# Substitutions at the interface of a minibinder with an MmcB-related protein

The target was the DNA repair protein MmcB-related protein from *Maricaulis*, possibly a single domain of it.

Target sequence: MEHAGLMDLTDVASASNPDIDDAQALMRGAARLLWQMGFSAIPEFILPDGRRADLMAIGRKGEMTIVEIKSGIADFRADNKWENYQGYCERIYFAVSQRFPHELIPEHAGLIVADGFGGAVVRESPVLALAPARRKALTLRFARAAADRLMRVDEGPTPSL

Starting binder sequence: MSRRARRRKRRMKELVRSFYIFFRYQAKERGSSLFDDVDGFTLEDFIRLLRRSLRDPELRSINPRQQRELLEYLREGGLTEEEFQAVIRR

Backbone model:
């Protein structure tokens, strides 16, 4: 059950900011769901074109899945189009809370409903084309990002209170 | 209880949470208030929904193997009512 590289979503930022907490809760729930589905996930993954995916996940056979968080926080506003992620994944999901107006989510993407304790896929993503060379490059990029973050955790413990 | 059994139980609780979220979403989409008050929702009710969802294509999750595994675990008494309630109340 324990996950190496578990996302560290804790922060000393104020817990009284519901929009930030809601987004962090959605991120945790979506990540838990991805792990249940057999994926390994990294938050805030930088794509080759410089865009940032909220969650990038790799499956046991190298399947690439992007999950974008929609919480209503301006910091997490969707890019204008989910099309920006085509070519970088085989599946794309939007993750939202139970209360989010789900009809606003593009019908060509999958849908996850989540909270801070878990999530569920409620609409499957279509399978998108991903060029084999692009998947190989993304796999390397993912591995390097994961390794760098792991080394950063090991190198920089802040004295605890 | 062994370490392997504790890990399985934790995984089953995570599945309970995921399927609870799924069923709550489906009920809301259908205009049902079934999940508005969790005090009346029991483990037996959840097991009944799990069994029903295996037979209903509109209610199937994308991972029916996990669904069958969870159902078997719960029918064997893997969680008490109190443990179940602790999972769904958050």

Every structure and binding effect described here was predicted by computation, and none was measured.

## The first helix and the binder's loops

The R10W, R24Y variant was predicted to leave the binder far less able to bind the target than the starting design, which served as the initial reference. In the binder's first helix, R10 had made no lasting contact, and W10 only grazed target R32 and F117. Binder R24 had rested against target Q98, which Y24 scarcely reached. The pose shifted, and despite new contacts from binder E14 and R17, binder I21 left target G118 and G119, and binder F22 left target V122. The aromatic rings may have unseated the helix, and neither was kept.

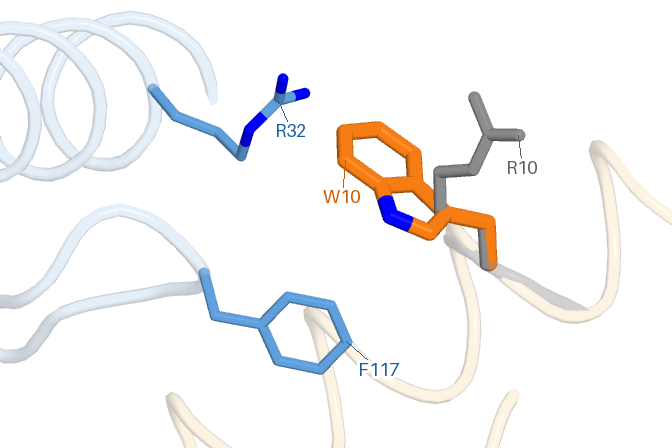
R10W near target R32 and F117, with the old binder laid onto the new pose, the old side chain in gray, the new one in orange and target residues in blue. Dashes in these pictures mark polar contacts in a single prediction; the text follows the consensus of the predictions, so the two can differ.

The R55E, I62V variant showed improved binding in the prediction and became the reference. Position 55, in the binder's second helix, had no stable contact with either charge. In a binder loop, V62 lay against target V121 and E124 just as I62 had, so the smaller branched side chain appeared sufficient. These unchanged contacts did not explain the gain.

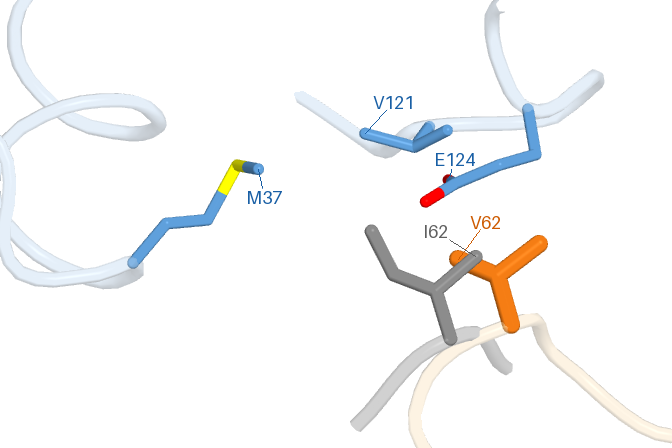
I62V with target M37, V121 and E124.

E14G, Q26F and N63Q yielded a binder expected to grip the target more firmly than the reference, and all three were carried forward. Binder position 14 only brushed target Q36 before and after. Where Q26 had made no lasting contact, F26 in the first helix packed against target V122, and loop residue Q63 reached target M37, which the shorter N63 had not. Meanwhile, binder F22 lost V122, and binder R24 and K28 lost hydrogen bonds to target Q98. The new packing on nonpolar side chains may have outweighed these losses, although no substitution could be credited alone.

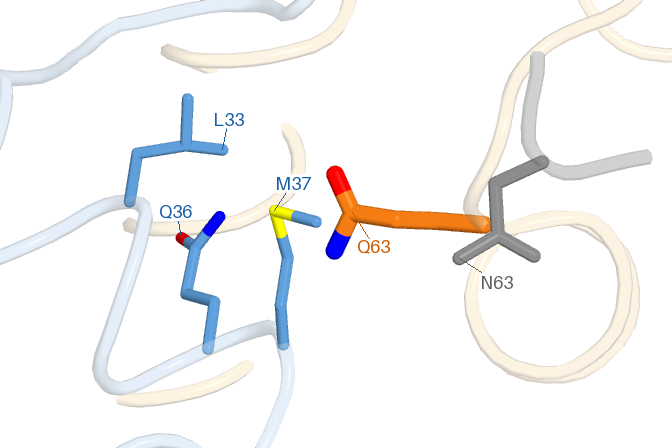
N63Q with target L33, Q36 and M37.

The S18E, F22D, K28E variant was predicted to be far less able to bind, and no reliable pose emerged. In the reference, binder S18 hydrogen-bonded to target Q36 and the backbone of G119, binder F22 lay on target A120, and binder K28 grazed target Q98. Glutamate was probably too long for the serine's niche, and aspartate would have placed a charge against a nonpolar surface. The reference was retained.

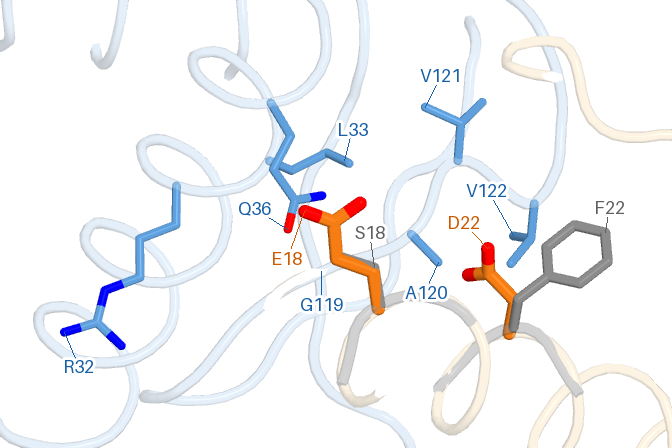
S18E and F22D laid onto the earlier design's pose, near target Q36, G119, A120 and V122.

The F35M, R68E variant showed reduced binding in the model and was set aside. Neither binder position, 35 in a loop or 68 in the third helix, held a steady contact before or after. Any effect through the binder's fold or overall charge remained conjecture.

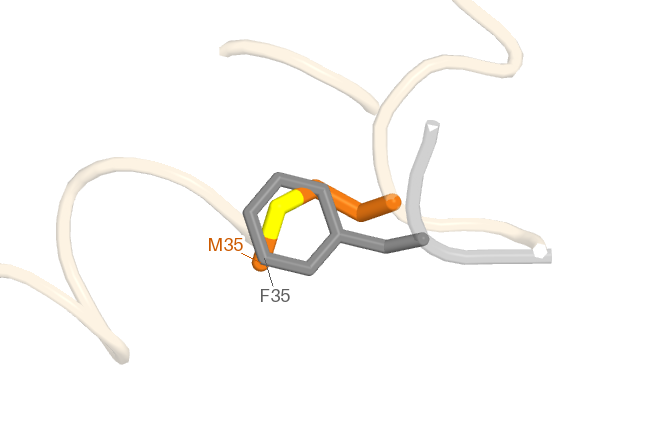
F35M, with no target residue close enough to be drawn.

## Around target Q36 and the strand beside it

G14D and Q63P gave a binder predicted to hold the target less firmly, so the reference stood. Binder D14 formed a salt bridge with target R32, and binder K28 regained its hydrogen bond to the target Q98 backbone. However, P63 gave up the glutamine's contact with target M37, and neighbouring V62 came away from target V121 and E124. Proline restricts the backbone and may have reshaped the loop, at a cost the salt bridge did not repay.

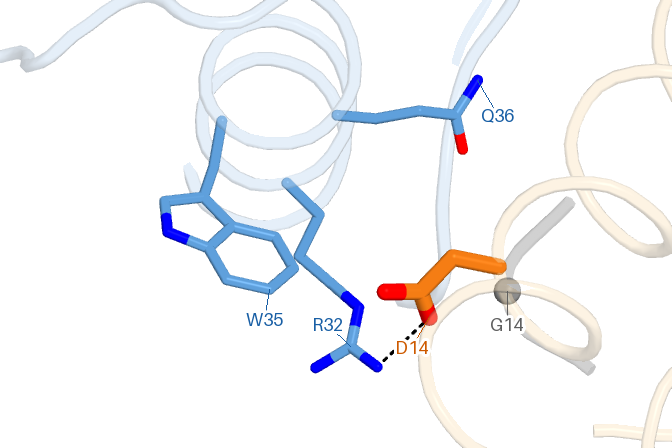
G14D with target R32, W35 and Q36.

The L15F, F22L variant was computed to leave the binder much less able to bind and was not adopted. Binder F15 packed on target Q36 as L15 had, while L22 kept target A120 and added V122. Elsewhere, binder I21 lost target G118, binder F26 lost V122, and binder R24 gained packing on target Q98 but lost its salt bridge with D115. Redistributing bulk along the first helix may have disturbed its fit, even though both new side chains were hydrophobic.

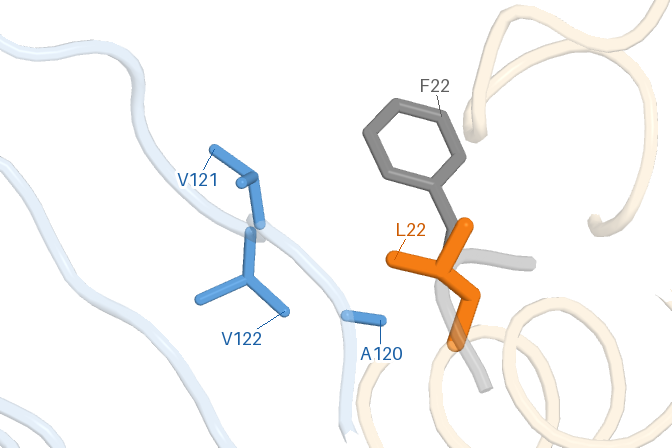
F22L with target A120, V121 and V122.

The A5E, P64G variant showed improved predicted binding and became the reference. Neither binder position, 5 in the first helix or 64 in the third, engaged the target before or after. Hydrogen bonds nevertheless appeared from binder K28 to the target Q98 backbone and from binder Q66 to the target Q36 backbone. Removing the rigid proline may have let nearby Q66 settle, but its effect was not separated from that of A5E.

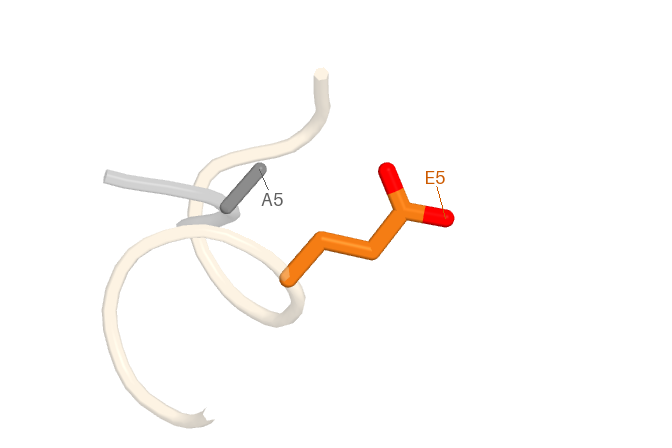
A5E, with no target residue close enough to be drawn.

## The hydrophobic patch and its polar rim

Y25V and F26Y produced a binder expected to grip less firmly than the reference, which was kept. In the first helix, Y25 had spanned target H102, V113 and V122, whereas the shorter V25 reached only the valines. Binder Y26 did not maintain the phenylalanine's contact with V122. Reduced coverage of this patch was a plausible cause.

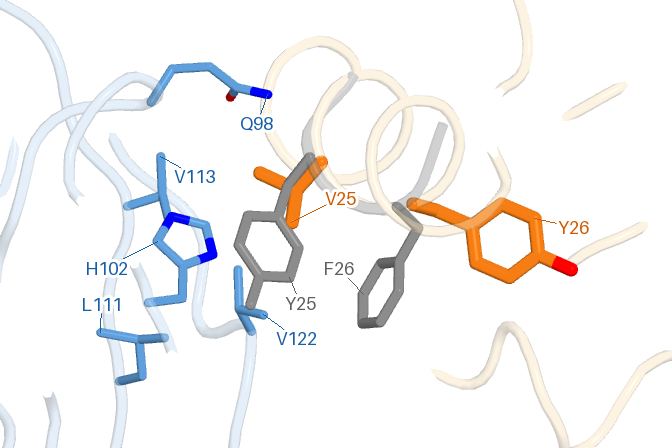
Y25V and F26Y with target H102, V113 and V122.

The I21L, E29Q, V62A variant was predicted to be less able to bind and was discarded. Binder I21 had covered target V113, G118, G119 and A120. L21 kept the glycines but exchanged V113 and A120 for D115 and a hydrogen bond from its backbone to target Q98. Binder Q29 lost the glutamate's hydrogen bond to target H102, while A62 preserved the loop's contacts. Binder F22 gained target V122, but the salt bridge from binder R24 to target D115 broke. Isoleucine's branching may have suited this shallow surface better than leucine's.

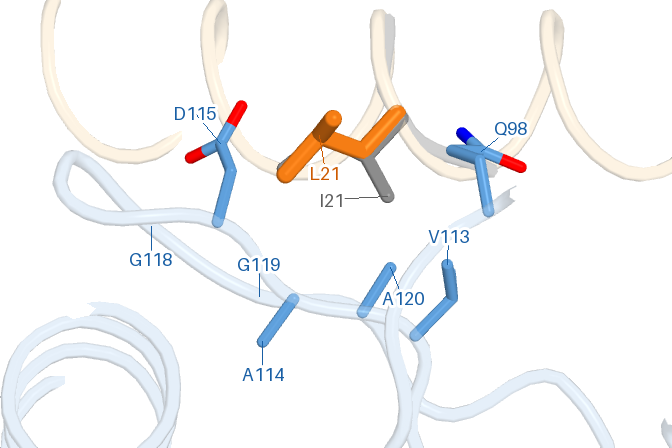
I21L with target Q98, V113, D115 and G118 to A120.

The I21G, R90Q variant showed sharply reduced binding in the prediction, with no dependable pose, and was also dropped. Glycine removed the side chain that had covered the target from V113 to A120, and it tends to destabilize helices. Glutamine replaced the binder's terminal arginine, which had rested on target F117. The missing isoleucine seemed the likelier cause, though it was not tested alone.

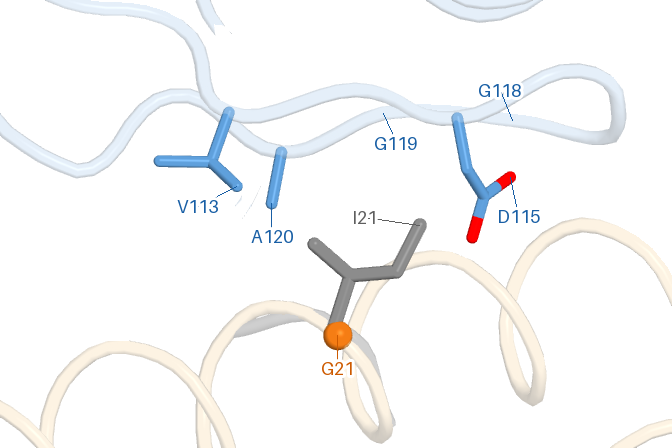
I21G laid onto the earlier design's pose, with target V113, D115 and G118 to A120.

Y25I and F26K yielded a binder modelled to grip far less firmly, leaving the reference in place. Binder I25 kept all the tyrosine's partners and added target Q98, but binder K26 barely reached target V122. Binder F22 also lost target A120, and binder R24 lost its salt bridge with target D115. Touching the same residues evidently did not ensure the same fit, and a charge beside the nonpolar patch may have added to the cost.

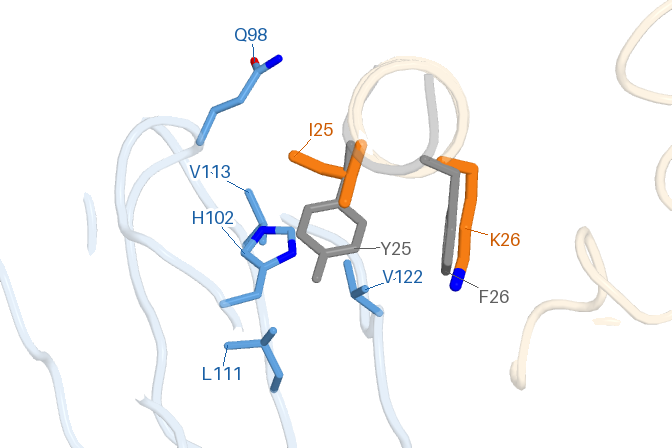
Y25I and F26K with target Q98, H102, V113 and V122.

The G14H, L15M variant was predicted to leave the binder less able to bind, and neither substitution was kept. Binder H14 gained packing on target R32 and Q36. Binder L15, however, had both packed on Q36 and hydrogen-bonded to it through its backbone, whereas M15 hardly touched it. Added bulk at position 14 or the more flexible methionine could have loosened this part of the helix.

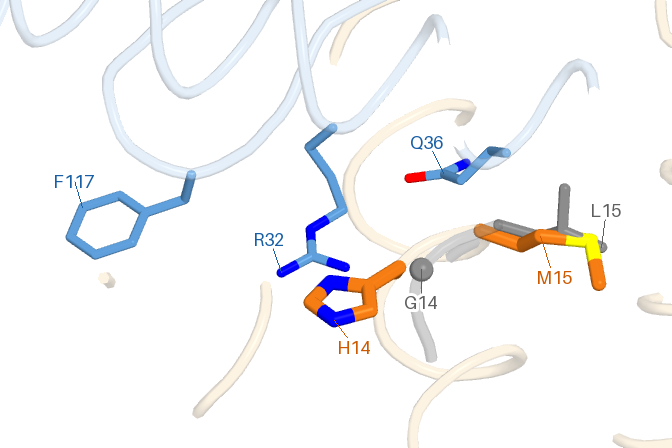
G14H and L15M with target R32, Q36 and F117.

The F26H, E29K variant showed essentially unchanged predicted binding and did not replace the reference. Binder H26 only grazed target V122, and binder K29 lost the hydrogen bond to target H102. Binder F22 picked up V122, perhaps in compensation. The contacts of F26 and E29 thus appeared dispensable, which pointed toward position 25 in the earlier variants that changed both 25 and 26.

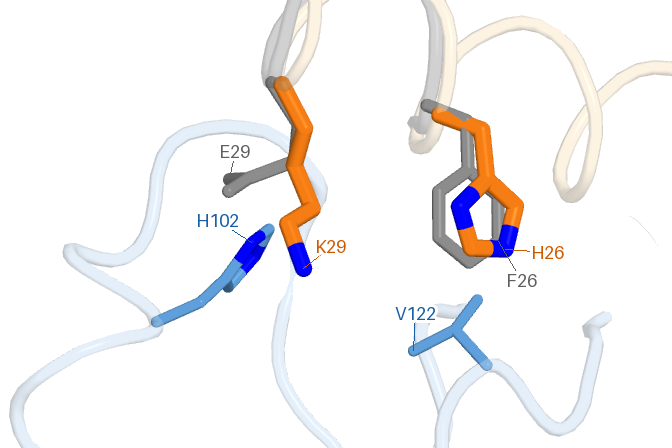
F26H and E29K with target H102 and V122.

R17A and Y25E gave a binder expected to hold the target less firmly, and the reference was retained. Binder A17 still touched target F117 but could not form the arginine's salt bridge with D115. Binder E25 lost target H102 and set a carboxylate against V113 and V122. Binder R24 also lost its bridge to D115, and binder I21 and F26 lost packing on target G119 and V122, respectively. New hydrogen bonds to target Q36 and Q98 apparently did not make up for this.

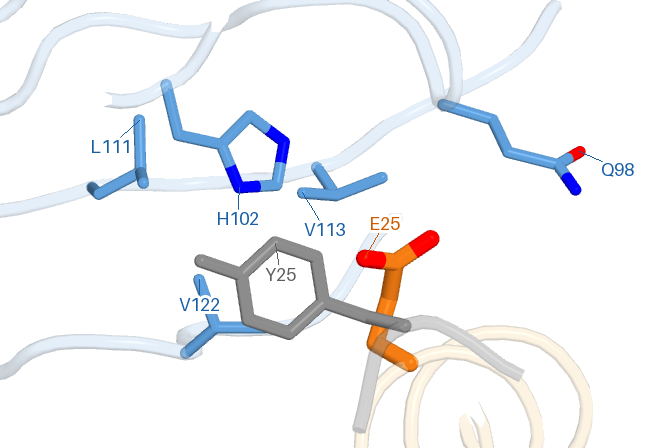
Y25E with target H102, V113 and V122.

## What the target asked of a binder

The best design was the reference established by A5E and P64G, which also carried E14G, Q26F, R55E, I62V and N63Q. It had a confidently modelled interface and was predicted to bind far better than the starting design.

Final binder sequence: MSRRERRRKRRMKGLVRSFYIFFRYFAKERGSSLFDDVDGFTLEDFIRLLRRSLEDPELRSVQGRQQRELLEYLREGGLTEEEFQAVIRR

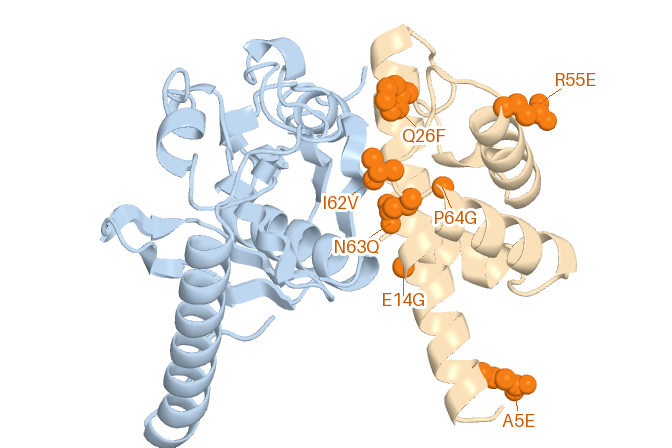
The final complex, with the target in pale blue, the binder in pale orange and side chains that differ from the start as orange spheres.

Because substitutions were always made together, the preferences of single positions remained inferences. The predictions favored a first helix that covered target V113, G118 to A120 and V122 with a branched isoleucine at binder position 21 and aromatic rings at 22 and 25. Around this core, they favored binder L15 and a small, hydrogen-bonding S18 against target Q36, and arginines at 17 and 24 paired with target D115. Outside that helix, they favored binder V62 on target V121 and E124, Q63 on target M37, and glycine at 64, with Q66 bonded to the target Q36 backbone. Binder positions 26 and 29 appeared more tolerant.

The predictions disfavored variants with acidic residues at binder positions 18, 22 or 25, aliphatic replacements for the rings at 22 and 25, loss of the isoleucine at 21, or proline at 63. New peripheral contacts, such as those with target R32, did not rescue designs whose established packing or pairing with D115 had been disturbed.